Biochemist: The target is a SnoaL-like domain-containing protein from Vibrio.

Target sequence: MLLGLAFTVMLLVALNLQHSFLSIHGVERIMEAKEVVLAYWQAMKSNDFAKASEWLSLDFEGFWPQSGELIVGRENFIAINTDYPANGVWTFDIHSVVCEGATVVTDVAITDGVQKARAITFHTVEKGLICKQKEFWPDPMPAQTWRSKWVKIVQESCD

Starting minibinder sequence: MRMRDLLSDEDYEAFYEMFVKELAKNGILDRLTEEEVEDYLDEYLDSGISIFMFVAGIIKELR

Structural biologist: The structures and binding outcomes here are computational estimates, and none has been measured.

Biochemist: What happens with proline in place of the binder's Ser50?

Structural biologist: Ser50 sits in the loop before helix 3, against the target's Trp137. The mutant ranks about level with the parent sequence, which stays unchanged. Proline keeps that contact and reaches the target's Gln66, but the binder's Ile49 lets go of Gln66, so the changes may cancel.

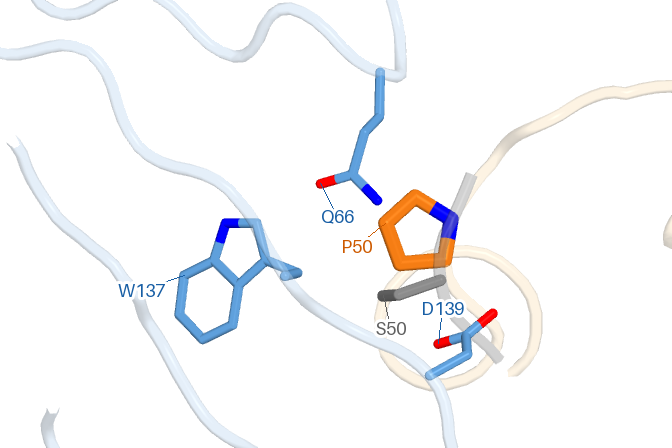
Proline in place of Ser50 near the target's Gln66, Trp137 and Asp139, with the old side chain gray, the new one orange and target residues blue. Here and below, any dashes link polar atoms that lie close in one sampled model; some don't hold up in repeat predictions, and the text doesn't count them.

Biochemist: And glutamine in place of Met3, with histidine in place of Tyr44?

Structural biologist: Met3, in a loop, has no lasting target contact, while Tyr44 on helix 2 hydrogen-bonds to the target's Asp139. The pair ranks better and is carried forward. Gln3 stays clear of the target and His44 keeps the bond. The binder's Met18 gains the target's Pro140, and contact with the target's Gln66 passes from Ile49 to a backbone hydrogen bond from Gly48. That adjustment may help, but neither substitution can be credited alone.

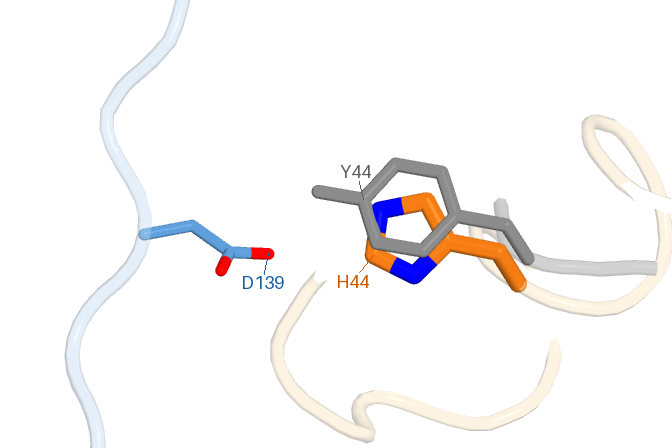
Histidine in place of Tyr44, beside the target's Asp139.

Biochemist: What about methionine in place of Phe15?

Structural biologist: Phe15, on helix 1, rests against the target's Met141 and Pro142. The substitution is predicted to weaken binding. Methionine holds only Pro142, and the binder loses hydrogen bonds from Asp11 to the target's Thr145 and from Gly48 to its Gln66. A broad, rigid ring probably covers this nonpolar patch better than a flexible chain.

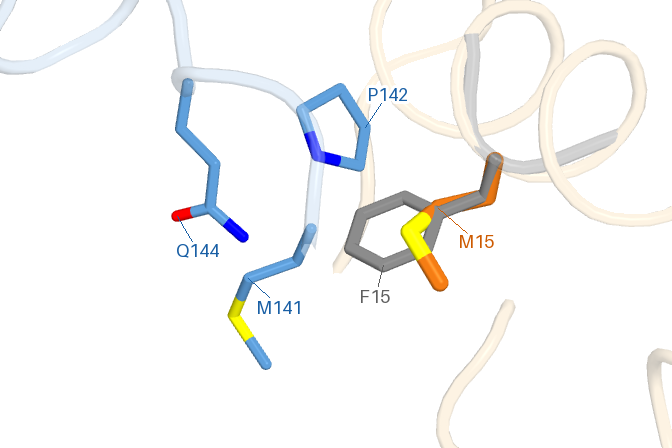
Methionine in place of Phe15, with the target's Met141, Pro142 and Gln144.

Biochemist: Suppose we have histidine in place of Asp11 and lysine in place of Ile49?

Structural biologist: Asp11, on helix 1, meets the target's Gln144 and hydrogen-bonds to Thr145, including its backbone. Ile49, in the loop, touches the target's Ser67. This mutant scores far below the parent sequence, and no reliable bound arrangement emerges. Losing a compact hydrogen-bond acceptor could be responsible, as could the new charge in the loop.

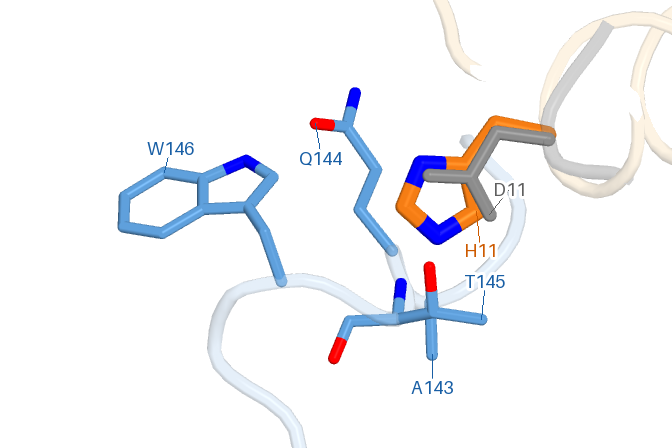
Histidine in place of Asp11, laid onto the parent's pose near the target's Ala143, Gln144, Thr145 and Trp146.

Biochemist: How do valine in place of Phe52 and threonine in place of Arg63 fare?

Structural biologist: Phe52, on helix 3, nestles among the target's Tyr84, Trp90, Gln115, Ala117 and Trp137. Arg63, at the binder's end, makes no stable contact. Together the substitutions are expected to hurt. Valine reaches only Ala117 and Trp137, Thr63 remains free, and the binder's Phe15 slips off the target's Met141. An underfilled aromatic pocket is the likely cause, though valine isn't tested alone.

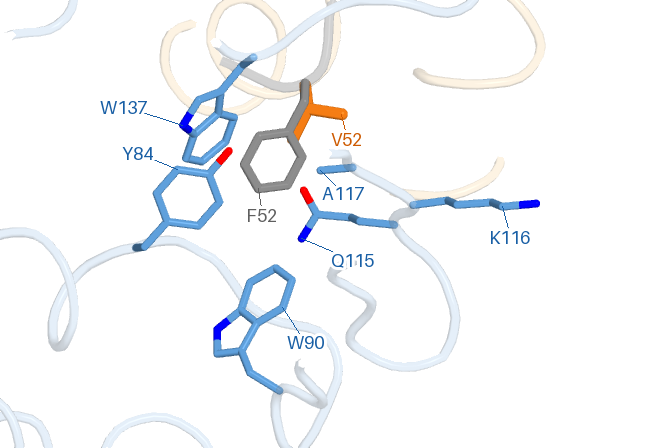
Valine in place of Phe52, among the target's Tyr84, Trp90, Gln115, Lys116, Ala117 and Trp137.

Biochemist: And phenylalanine in place of Met18, with glutamine in place of Ser50?

Structural biologist: Met18, on helix 1, lies along the target's Pro140, Met141 and Pro142, and Ser50 touches its Trp137. The mutant ranks far worse, with no trustworthy placement on the target. Either the stiffer ring or the longer loop residue might crowd the interface.

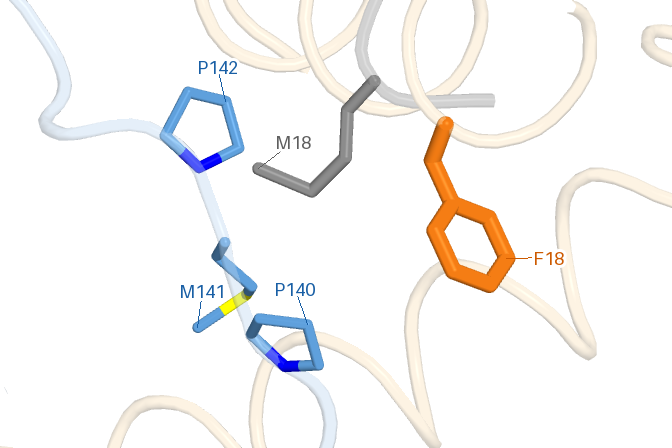
Phenylalanine in place of Met18, laid onto the parent's pose beside the target's Pro140, Met141 and Pro142.

Biochemist: What does leucine in place of Glu10 do?

Structural biologist: Glu10, on helix 1, leans on the target's Thr145. The ranking is essentially unchanged, so glutamate stays. Leucine makes the same contact, suggesting that the charge matters little here.

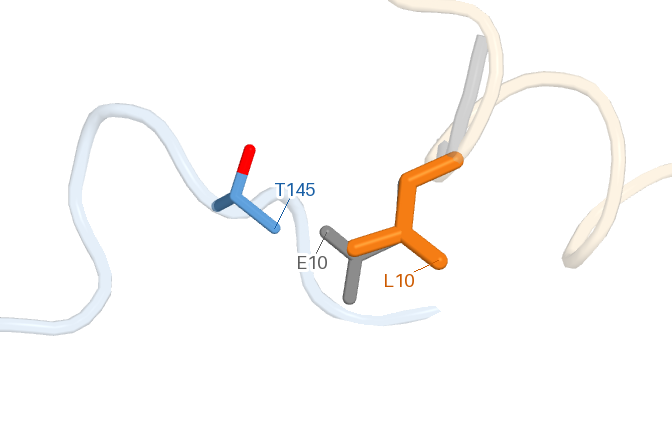
Leucine in place of Glu10, next to the target's Thr145.

Biochemist: And glutamate in place of Lys60?

Structural biologist: Lys60, on helix 3, forms a salt bridge with the target's Asp83, hydrogen-bonds to its backbone and touches Pro85. Predicted binding weakens. Glutamate keeps only the Pro85 contact, presumably because it cannot donate that hydrogen bond and puts one negative charge near another.

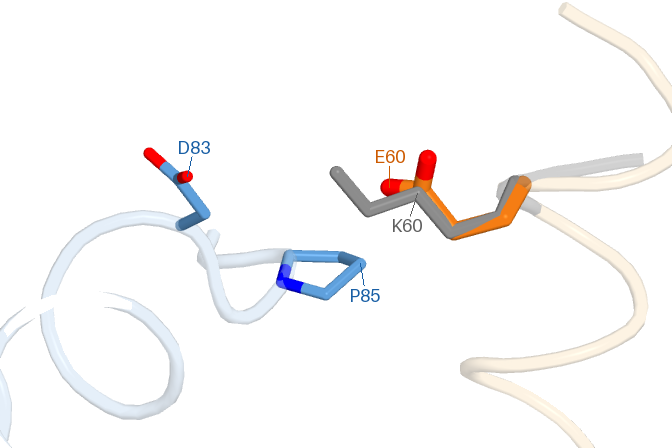
Glutamate in place of Lys60, with the target's Asp83 and Pro85.

Biochemist: What about proline in place of Ser50, now that the parent sequence has Gln3 and His44?

Structural biologist: Ser50 still lies against the target's Trp137. This time the mutant scores above the parent sequence, and Pro50 is kept. Proline again touches both Trp137 and the target's Gln66, while the binder's Gly48 loses its bond to Gln66. Its ring may stiffen the loop and suit the tryptophan, but the contacts don't clearly explain why it helps only in this background.

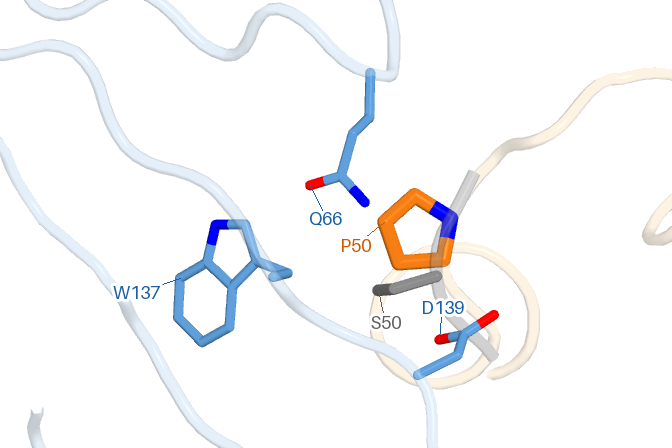
Proline in place of Ser50, with the target's Gln66, Trp137 and Asp139.

Biochemist: What comes of threonine in place of Ile51 and glycine in place of Met53?

Structural biologist: Both are on helix 3. Ile51 touches the target's Asp139 and Pro140, with a backbone hydrogen bond to Asp139, while Met53 lies against its Trp64 and Trp137. The pair is expected to hurt badly. Threonine keeps the backbone bond and adds another to Asp139, but loses Pro140. Glycine merely grazes the target's Tyr84. The binder's Pro50 gains Asp139, while Asn26 loses its bond to the target's Asn87. Lost nonpolar packing probably outweighs the gains, and glycine may also loosen the helix.

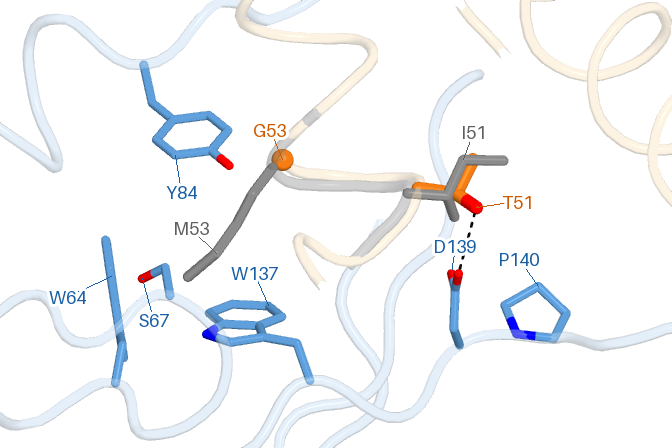
Threonine in place of Ile51 and glycine in place of Met53, with the target's Trp64, Ser67, Tyr84, Trp137, Asp139 and Pro140.

Biochemist: And isoleucine in place of Pro50?

Structural biologist: Pro50 sits against the target's Gln66 and Trp137. The mutant ranks far worse, and its position on the target becomes uncertain. Since serine is tolerated here, branched bulk seems a likelier problem than the loss of proline's rigidity alone.

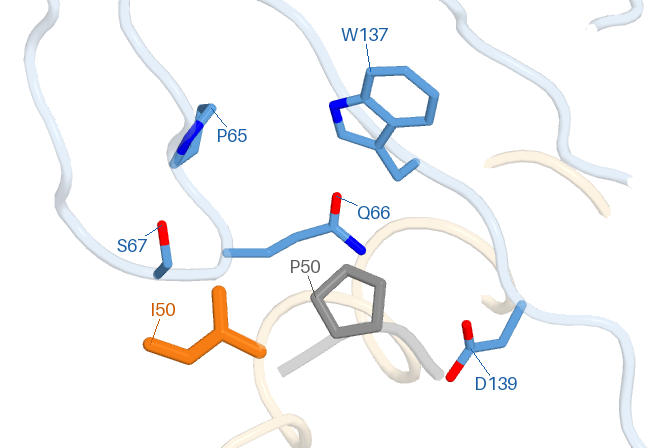
Isoleucine in place of Pro50, laid onto the parent's pose near the target's Pro65, Gln66, Ser67, Trp137 and Asp139.

Biochemist: How about glutamate in place of Arg31?

Structural biologist: Arg31 is in a loop, without persistent target contact. The mutant scores about the same and isn't adopted. Glutamate also stays away from the target, which probably explains why this charge reversal matters so little.

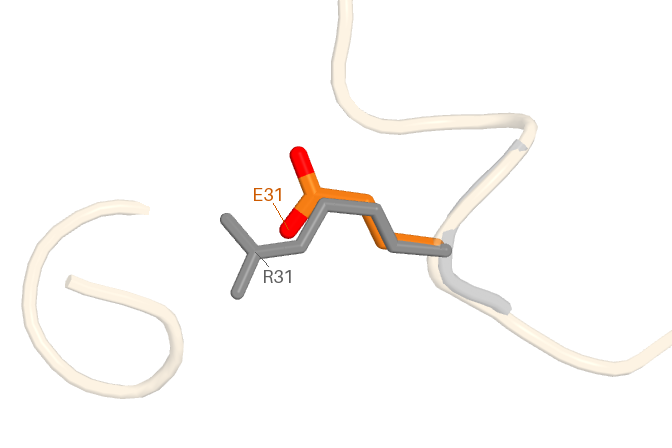
Glutamate in place of Arg31, with no target residue close enough to be drawn.

Biochemist: And tyrosine in place of Met53?

Structural biologist: Met53 fits against the target's Trp64 and Trp137. Tyrosine is predicted to weaken binding greatly, and no dependable complex emerges. Methionine can bend around tryptophan rings, whereas a wide, rigid side chain with a hydroxyl may not fit.

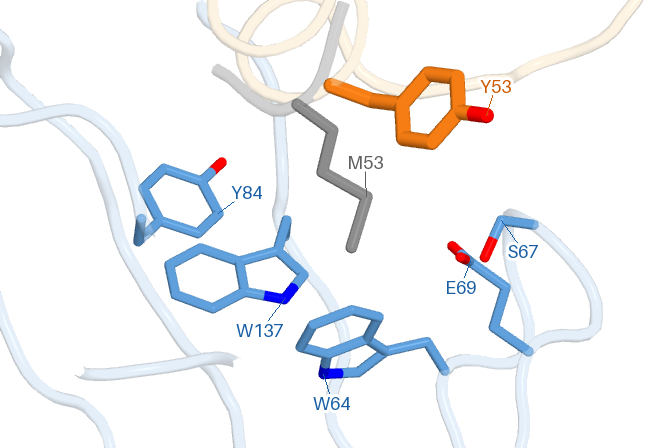
Tyrosine in place of Met53, with the target's Trp64, Ser67, Glu69, Tyr84 and Trp137.

Biochemist: What of leucine in place of Pro50, with phenylalanine in place of Met53?

Structural biologist: Both original residues touch the target's Trp137, with Pro50 also meeting its Gln66 and Met53 its Trp64. The mutant falls far below the parent sequence and has no convincing binding mode. Crowding would fit the isoleucine and tyrosine results, though either substitution could be responsible.

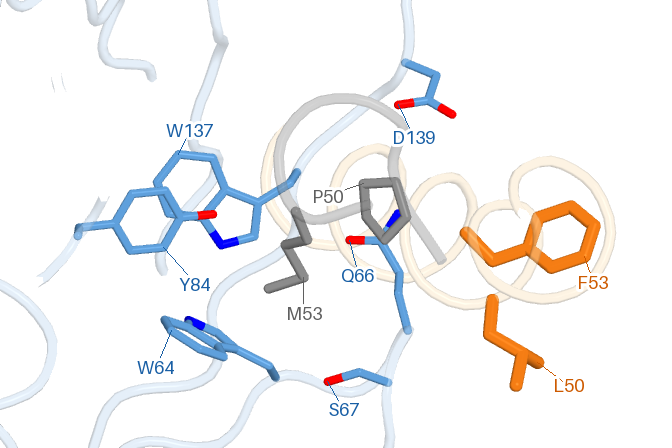
Leucine in place of Pro50 and phenylalanine in place of Met53, laid onto the parent's pose near the target's Trp64, Gln66, Ser67, Tyr84, Trp137 and Asp139.

Biochemist: And asparagine in place of Glu22?

Structural biologist: Glu22, on helix 1, only brushes the target's Gln115. The substitution is predicted to strengthen binding and joins the parent sequence. Asparagine makes no regular contact itself, but the binder's Phe52 gains a backbone hydrogen bond to the target's Tyr84. A shorter, neutral side chain may let the binder settle better, an indirect effect at most.

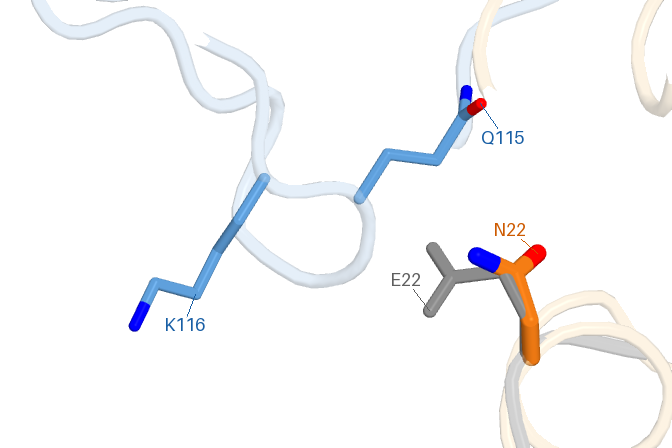
Asparagine in place of Glu22, near the target's Gln115 and Lys116.

Biochemist: What happens with tyrosine in place of His44 and alanine in place of Pro50?

Structural biologist: His44 now has only slight contact with the target's Asp139, while Pro50 meets its Gln66 and Trp137. This pair ranks far worse. Tyrosine hydrogen-bonds to Asp139, and alanine keeps Trp137 but yields Gln66 to the binder's Ile49. Met18 loses the target's Pro140 and Met141, and Phe52 loses its bond to the target's Tyr84. The substitutions seem to undo the earlier improvements in fit, though their shares can't be separated.

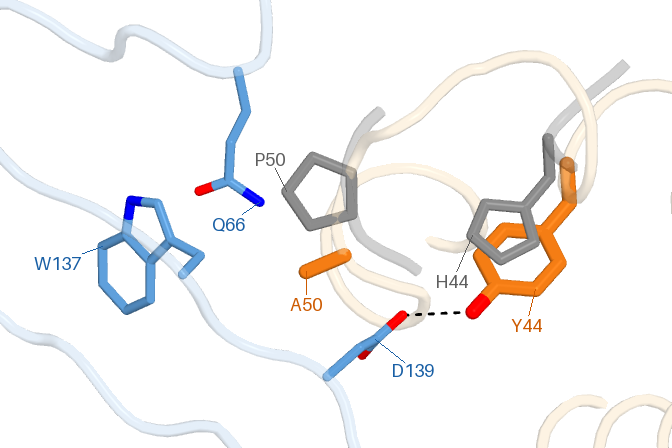
Tyrosine in place of His44 and alanine in place of Pro50, with the target's Gln66, Trp137 and Asp139.

Biochemist: And methionine in place of Ile59?

Structural biologist: Ile59, on helix 3, touches the target's Pro85. Predicted binding hardly changes, and isoleucine stays. Methionine preserves the contact, so either nonpolar shape seems adequate.

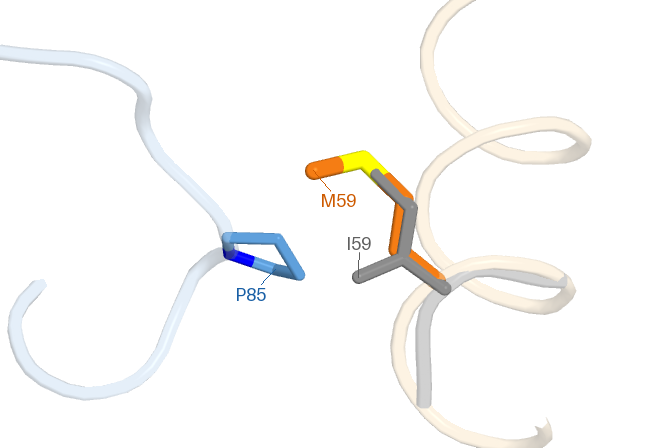
Methionine in place of Ile59, beside the target's Pro85.

Biochemist: What about asparagine in place of Leu7?

Structural biologist: Leu7, in the loop before helix 1, skims the target's Gln144. The mutant ranks worse. Asparagine lightly touches the target's Trp146 instead, and the binder's Asp11 loses its packing against the target's Thr145. Leucine may help position the start of that helix.

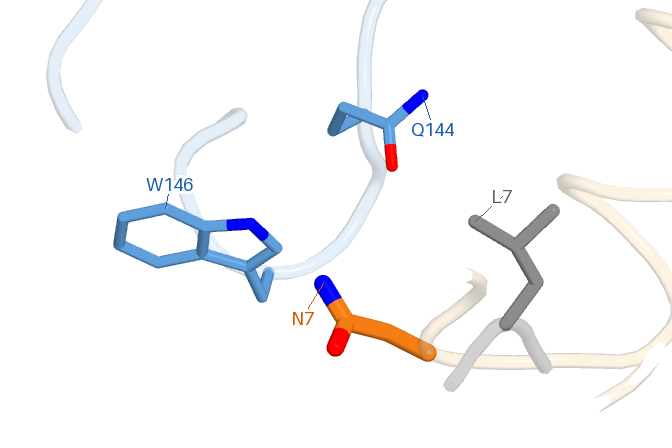
Asparagine in place of Leu7, near the target's Gln144 and Trp146.

Biochemist: Which design comes out best overall?

Structural biologist: The one carrying Gln3, Asn22, His44 and Pro50. It ranks far better than the starting design, and its interface is predicted with confidence.

Its sequence is: MRQRDLLSDEDYEAFYEMFVKNLAKNGILDRLTEEEVEDYLDEHLDSGIPIFMFVAGIIKELR

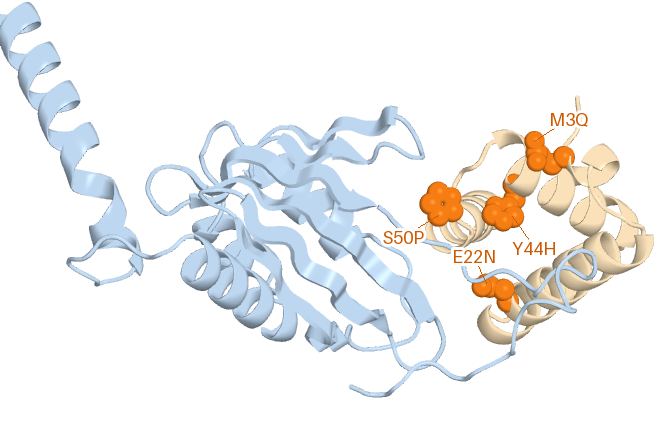
The whole final complex, with the target pale blue, the binder pale orange and side chains that differ from the start as orange spheres.

Biochemist: So what does this target want from a binder?

Structural biologist: The predictions favor nonpolar packing flanked by polar anchors. On the binder's helix 3, that means an aromatic ring at 52 in the pocket lined by the target's Tyr84, Trp90 and Trp137, and flexible methionine at 53 against its Trp64 and Trp137. Compact proline at 50 precedes them, and the backbone at 51 bonds to the target's Asp139. On helix 1, Phe15 and Met18 cover the target's stretch from Pro140 to Pro142.

The polar anchors are the binder's Asp11 with the target's Thr145, Asn26 with its Asn87, and positively charged Lys60 with its Asp83. Neutral asparagine is preferred to glutamate at 22, while 10, 31 and 59 tolerate the substitutions tried.

The predictions argue against branched bulk at 50, aromatic rings at 53, negative charge at 60, methionine at 15 and asparagine at 7. Shrinking 52 or 53 and replacing 11 or 18 also look unfavorable, though that evidence comes only from paired substitutions.